Biochemist: The target is a DUF465 domain-containing protein from Alphaproteobacteria, possibly just one domain of it. Its sequence is: MRSSFQPKGRSLGMSNTPHTLGEEFPGQLEAIHALKAKNARFAQILEEYDSVNDRIHRAETKIEPVSQEEETNLRKQRLALKDRIAEALAEA

The starting binder is a nanobody, numbered sequentially rather than by an antibody scheme: QLQLVESGGGLVQAGGSMRLSCAASGSIIGYRIGWHRQAPGKQRELVAAINVLTTTYDDSVKGRFTISRDNTKNTVYLQMNSLKVEDTAVYYCARLGYSPSSDDYWGQGTQVTVSS

The predicted pose of the binder on its target:
Amino acid sequence: MRSSFQPKGRSLGMSNTPHTLGEEFPGQLEAIHALKAKNARFAQILEEYDSVNDRIHRAETKIEPVSQEEETNLRKQRLALKDRIAEALAEA
Amino acid sequence: QLQLVESGGGLVQAGGSMRLSCAASGSIIGYRIGWHRQAPGKQRELVAAINVLTTTYDDSVKGRFTISRDNTKNTVYLQMNSLKVEDTAVYYCARLGYSPSSDDYWGQGTQVTVSS
Repeated sequence: MRSSFQPKGRSLGMSNTPHTLGEEFPGQLEAIHALKAKNARFAQILEEYDSVNDRIHRAETKIEPVSQEEETNLRKQRLALKDRIAEALAEA
Repeated sequence: QLQLVESGGGLVQAGGSMRLSCAASGSIIGYRIGWHRQAPGKQRELVAAINVLTTTYDDSVKGRFTISRDNTKNTVYLQMNSLKVEDTAVYYCARLGYSPSSDDYWGQGTQVTVSS
């Protein structure tokens, strides 16, 4: 009786994960969705952002711990992805 | 201006191994990097790409080639094992843009020749 059982870290219906795309880009979700629909490379970077953000959250909450070095690298990666998303939105 | 310089190509016998390097003059963190190849008379084709957490491979190289990155050196690698004559091509490294107006940046390429 797995009623749509999902792996740990799914945020559907309840957002315990900080740094969501909606939080980082307030008022711009429609623009994000429009660019995602017409640009496969942009769609990929959005998925990478969510994946990196989920890994950071799991590390911070000890669900899937990583070394401090890896956690620092993930945070650098999240920032770089946010910058790329911001650049793509400004150009759209 | 970002520059990408490929190295590590050369002549190798079929069944052999070779590792290509792509050194970037600027940061590659947060960018999608691809290795492409172009054989004589053929169109340039994607061989492998590496995003932040994920990689993709053309079916013809899957299981034989491995793409990896070292962000501290701004370098991407392509490890090529079990090389075949069909792998002979000029191999190009590229930093790929994310939007319709973003530029892709290409290296000048490195020749890989696989002899039987």

Where does it sit?

Structural biologist: On a mostly helical surface that mixes charged and nonpolar side chains. All the structures and binding outcomes here are computed, with no measurements behind them.

Biochemist: Does Tyr98Leu, in CDR3, strengthen the binder's hold?

Structural biologist: Yes, predicted binding is far stronger. Tyrosine lies against target Ile45 and Arg84, with a backbone hydrogen bond to Asn39. Leucine instead nestles among target Arg41, Phe42, Ile45 and Ala88, a patch that seems to suit a compact aliphatic group. Several hydrogen bonds disappear elsewhere, but binder Gly30 gains a backbone bond to target Arg84. This variant becomes the incumbent, the design that further mutations build on.

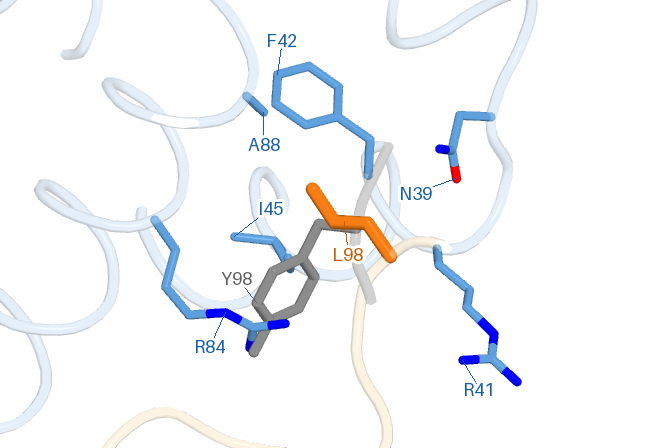
Tyr98Leu near target Arg41, Phe42, Ile45 and Ala88, with the old side chain gray, the new one orange and target residues blue. In every panel, a dashed line is a polar contact in that particular model; the discussion ignores those that don't recur across predictions.

Biochemist: Where does Leu53Ile with Leu96Ile stand against the incumbent?

Structural biologist: Far behind, with no reliable pose predicted. In the incumbent, CDR2's Leu53 rests on target Ser51 and Val52, while CDR3's Leu96 only grazes target Arg41 and Arg84. Branching nearer the backbone may fit poorly, but neither mutation can be blamed individually.

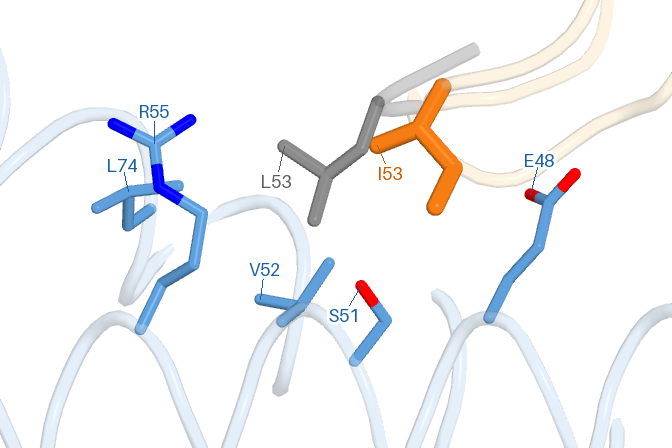
Leu53Ile near target Glu48, Ser51 and Val52.

Biochemist: Following Ile29Val and Leu98Tyr, how does binding compare?

Structural biologist: It is predicted to be far worse, and the binder's placement becomes uncertain. Valine shortens a CDR1 side chain that leans on target Lys76 and Gln77. Tyrosine undoes the favorable leucine substitution, which plausibly accounts for much of the loss.

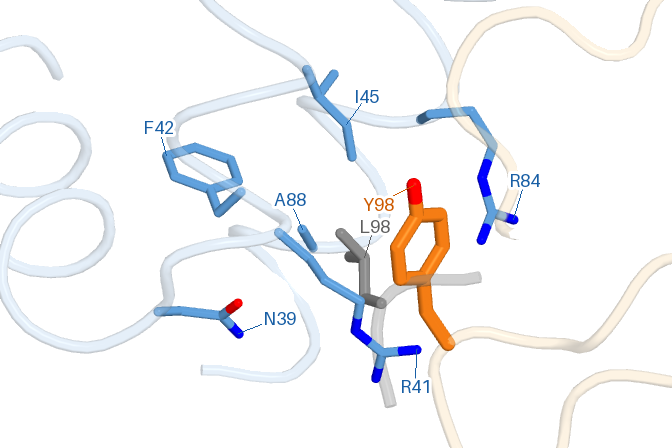
Leu98Tyr near target Phe42, Ile45 and Arg84.

Biochemist: Is Pro100Asp expected to keep, gain or lose binding?

Structural biologist: To lose a great deal. This CDR3 proline sits against target Arg41, which aspartate hardly reaches despite its complementary charge. Binder Ile29 also leaves target Lys76. Proline's ring may provide both a packing surface and loop rigidity.

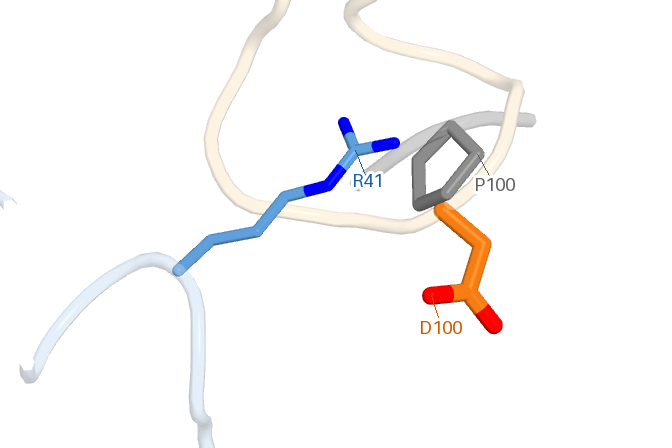
Pro100Asp beside target Arg41.

Biochemist: Is Leu53Ala with Leu98Phe a gain-of-affinity pair?

Structural biologist: No, predicted affinity drops sharply. Alanine gives up packing against target Ser51 and Val52, though it gains a backbone hydrogen bond to Glu48. Phenylalanine bonds backbone to backbone with target Phe42 and contacts Ile45, Arg84, Glu87 and Ala88, but leaves Arg41. Binder Gly30 also loses its bond to target Arg84. The new contacts apparently fail to compensate, though each mutation's share is unknown.

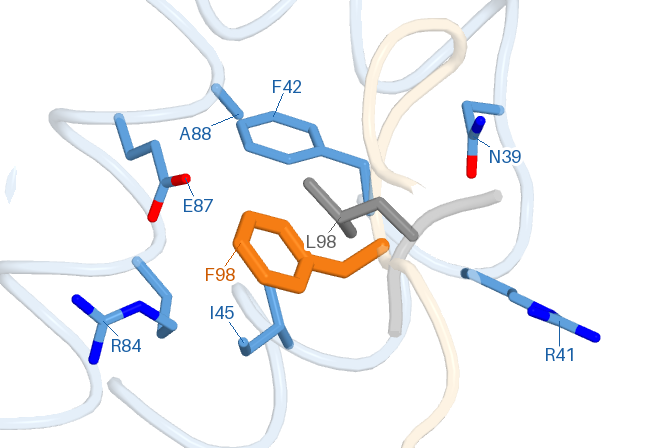
Leu98Phe near target Phe42, Ile45, Arg84, Glu87 and Ala88.

Biochemist: Does Gly30His, in CDR1, tighten the hold?

Structural biologist: No, modelled binding gets much weaker. Histidine meets target Ala80, but the backbone bond to Arg84 goes and the pose shifts. Despite new hydrogen bonds elsewhere, binder Ile29 comes away from target Lys76 and Gln77. Glycine's tiny size probably lets this loop approach closely.

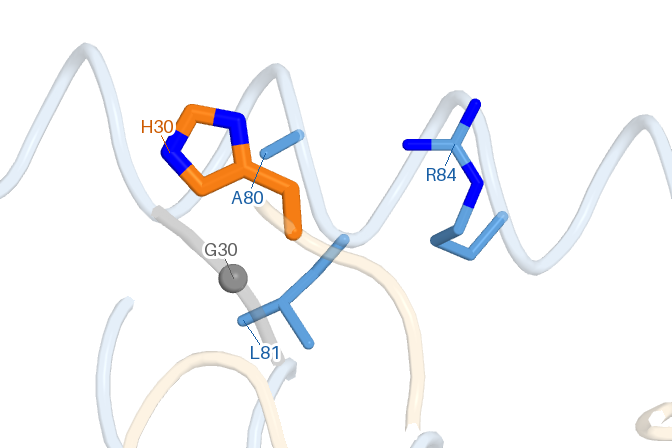
Gly30His near target Ala80, Leu81 and Arg84.

Biochemist: Where does Val52Ser, in the binder's CDR2, stand?

Structural biologist: Ahead in predicted binding, so it becomes the incumbent. Valine touches target Glu48, Val52, Gln77 and Leu81. Serine drops the two hydrophobic partners, keeps the backbone bond to Glu48 and adds a side-chain bond to it. Pairing a hydroxyl with that carboxylate may outweigh the lost packing.

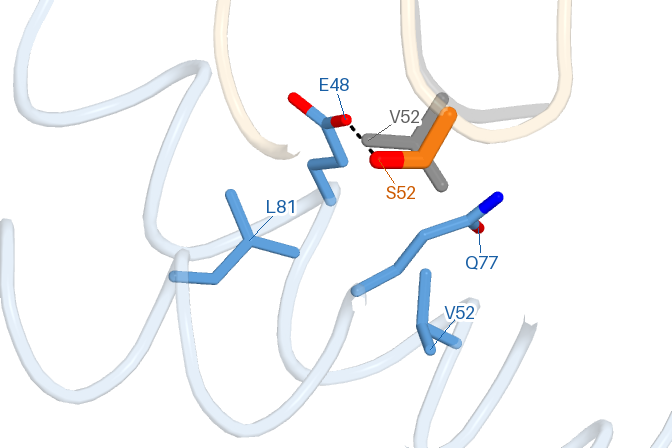
Binder Val52Ser near target Glu48, Val52, Gln77 and Leu81.

Biochemist: After Ser99Ile, how does the binder compare?

Structural biologist: It is predicted to bind comparably, and serine stays. In CDR3, serine just brushes target Arg41, and isoleucine just brushes target Asn39, so neither seems to contribute much.

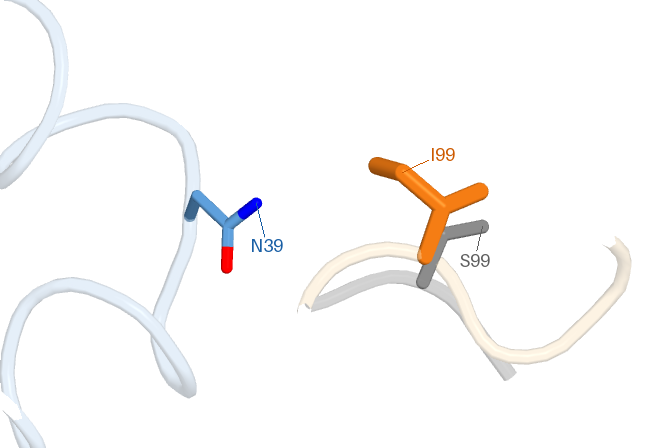
Ser99Ile beside target Asn39.

Biochemist: Should Gly30Asp with Ser52Tyr keep, gain or lose binding?

Structural biologist: A large loss is expected, with no dependable pose. Tyrosine replaces the small serine bonded to target Glu48, and aspartate adds bulk and charge where glycine bonds to target Arg84. Crowding at either site is plausible.

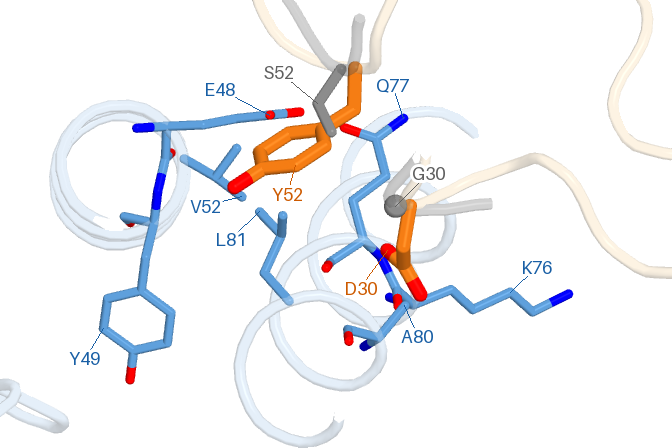
Ser52Tyr and Gly30Asp laid onto the earlier pose, near target Glu48, Gln77 and Ala80.

Biochemist: Do Gly30Leu and Ser52Phe together raise affinity?

Structural biologist: No, computed affinity falls steeply, and again no convincing complex forms. Phenylalanine has no hydroxyl to offer target Glu48, and leucine may obstruct the backbone's approach to target Arg84. Both pairs suggest limited room, without isolating either position.

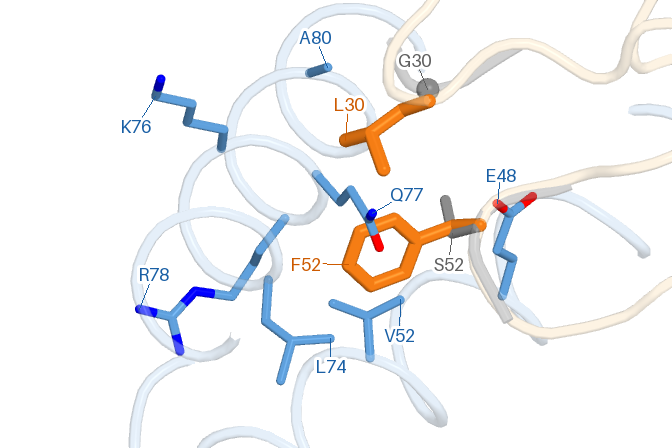
Ser52Phe and Gly30Leu laid onto the earlier pose, near target Glu48, Gln77 and Ala80.

Biochemist: Does Leu96Tyr strengthen binding?

Structural biologist: No, predicted binding is far weaker, with no trustworthy placement. Leucine's marginal contacts with target Arg41 and Arg84 don't explain that. Perhaps the larger ring disturbs the shape of CDR3.

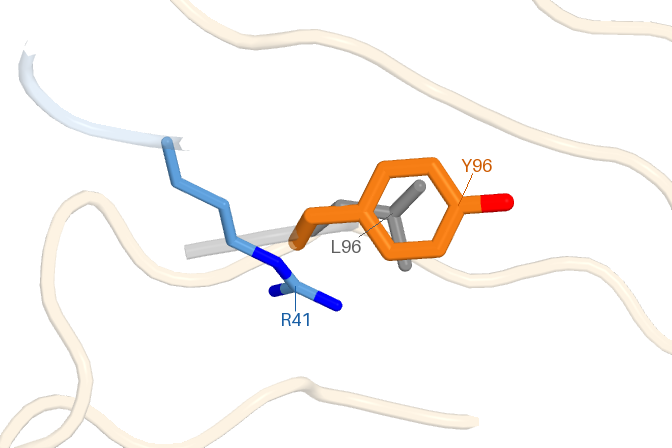
Leu96Tyr laid onto the earlier pose, beside target Arg41.

Biochemist: Where does Leu98Glu fall relative to the incumbent?

Structural biologist: Far behind in the prediction, which finds no settled pose. Leucine contacts target Arg41, Phe42, Ile45 and Ala88. Burying a carboxylate in that largely nonpolar patch is probably costly, even beside an arginine.

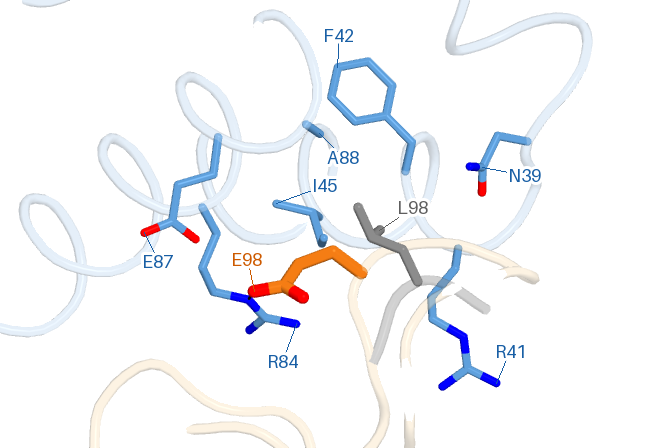
Leu98Glu near target Arg41, Phe42, Ile45 and Ala88.

Biochemist: Following Asp104Ser, how does binding compare?

Structural biologist: It is modelled as much worse, and the docking becomes unreliable. This CDR3 aspartate forms a salt bridge with target Arg41. Neutral serine cannot replace that charge pairing, which looks like an anchor.

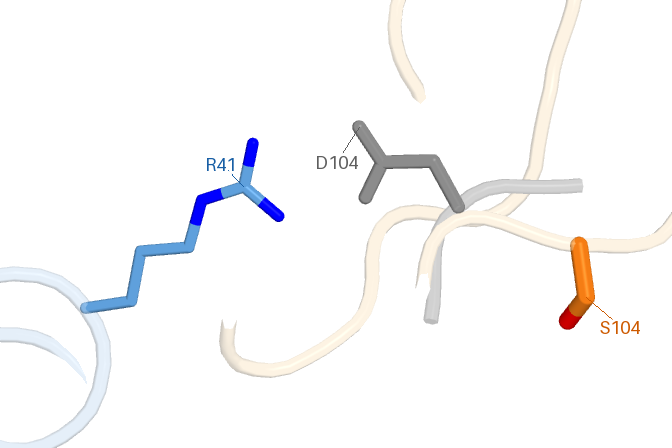
Asp104Ser beside target Arg41.

Biochemist: Is Gly97Asp likely to keep, gain or lose binding?

Structural biologist: It is predicted to lose heavily, leaving no credible pose. Glycine makes a backbone hydrogen bond to target Arg41. Adding a side chain, even an acidic one, may distort the stretch of CDR3 that presents this bond.

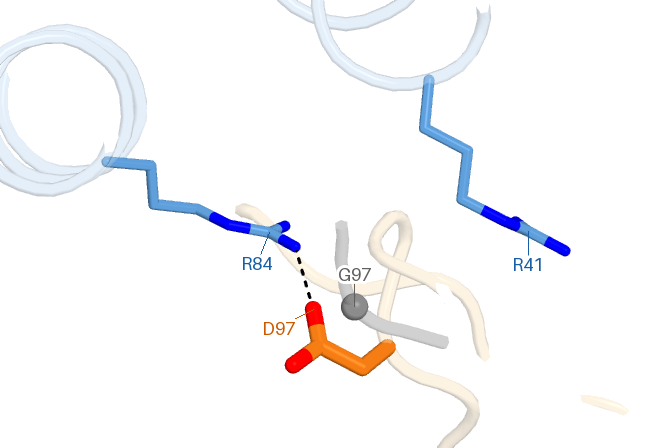
Gly97Asp near target Arg41 and Arg84.

Biochemist: Is Arg32Lys with Asn51Leu a gain in affinity?

Structural biologist: Yes, predicted affinity improves, and both mutations join the incumbent. In CDR1, arginine has no consistent partner, whereas lysine hydrogen-bonds to target Gln44. In CDR2, asparagine rests against target Glu48, while leucine covers both Gln44 and Glu48, presumably along their methylene groups. Nearby, binder Ser52 switches its hydrogen bonding from target Glu48 to Gln77, and binder Leu53 gains a backbone bond to target Glu48 and contact with Arg55. The credit cannot be divided between the two mutations.

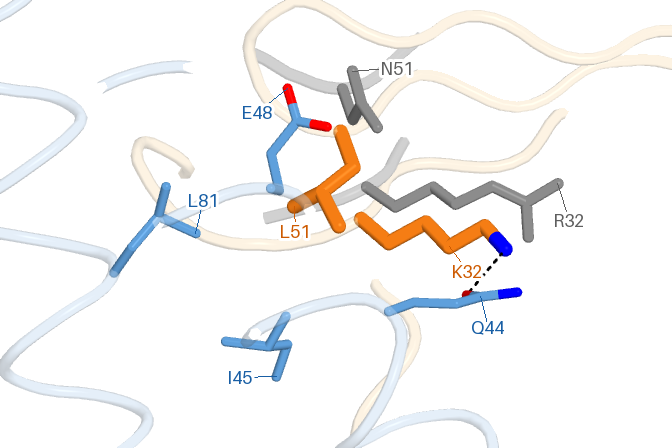
Asn51Leu and Arg32Lys near target Gln44, Ile45 and Glu48.

Biochemist: Does Ser52Val with Pro100Asp strengthen the hold?

Structural biologist: No, predicted binding gets weaker. Valine regains packing against target Val52 and Leu81 but sacrifices the hydrogen bond to Gln77. Aspartate again only skims target Arg41, and binder Leu51 slips off target Gln44. The direction agrees with the earlier single mutations, which favor serine and proline.

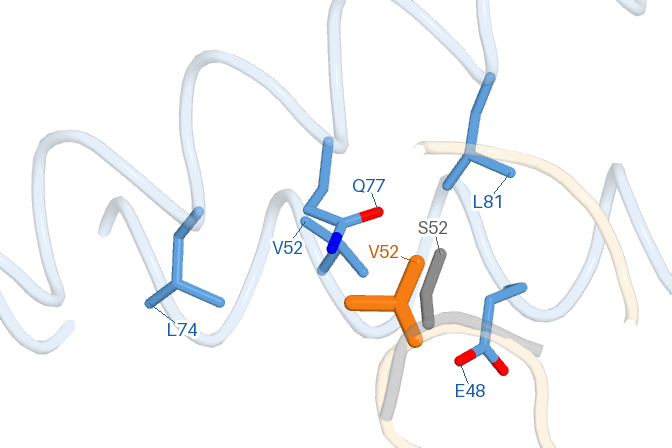
Binder Ser52Val near target Glu48, Val52, Gln77 and Leu81.

Biochemist: Which design comes out best overall?

Structural biologist: The one carrying Arg32Lys, Asn51Leu, Val52Ser and Tyr98Leu. It has a confidently modelled interface and is predicted to bind far better than the start. Its sequence is: QLQLVESGGGLVQAGGSMRLSCAASGSIIGYKIGWHRQAPGKQRELVAAILSLTTTYDDSVKGRFTISRDNTKNTVYLQMNSLKVEDTAVYYCARLGLSPSSDDYWGQGTQVTVSS

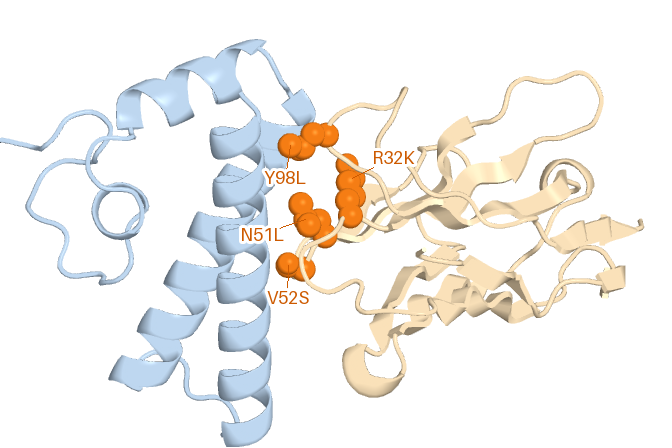
The final complex, with the target pale blue, the binder pale orange and side chains that differ from the start as orange spheres.

Biochemist: So what does this target want from a binder?

Structural biologist: Most clearly, the predictions favor leucine at binder position 98, against target Arg41, Phe42 and Ala88. They also favor surrounding that arginine with the binder's Gly97 backbone, Pro100 ring and Asp104 charge.

In CDR1, they favor Gly30 for its backbone bond to target Arg84. In CDR2, they favor a small, polar Ser52, with Leu53 and Thr54 hydrogen-bonding to target Glu48. Binder Lys32 and Leu51 are favored as a pair facing target Gln44, while binder position 99 seems more tolerant.

They argue against aromatic or acidic residues at 98, tyrosine at 96, replacing either glycine and, less certainly, large rings at 52. Nor do they reward simply adding acids near target Arg41: aspartate suits binder position 104, but costs predicted binding at 97 and 100.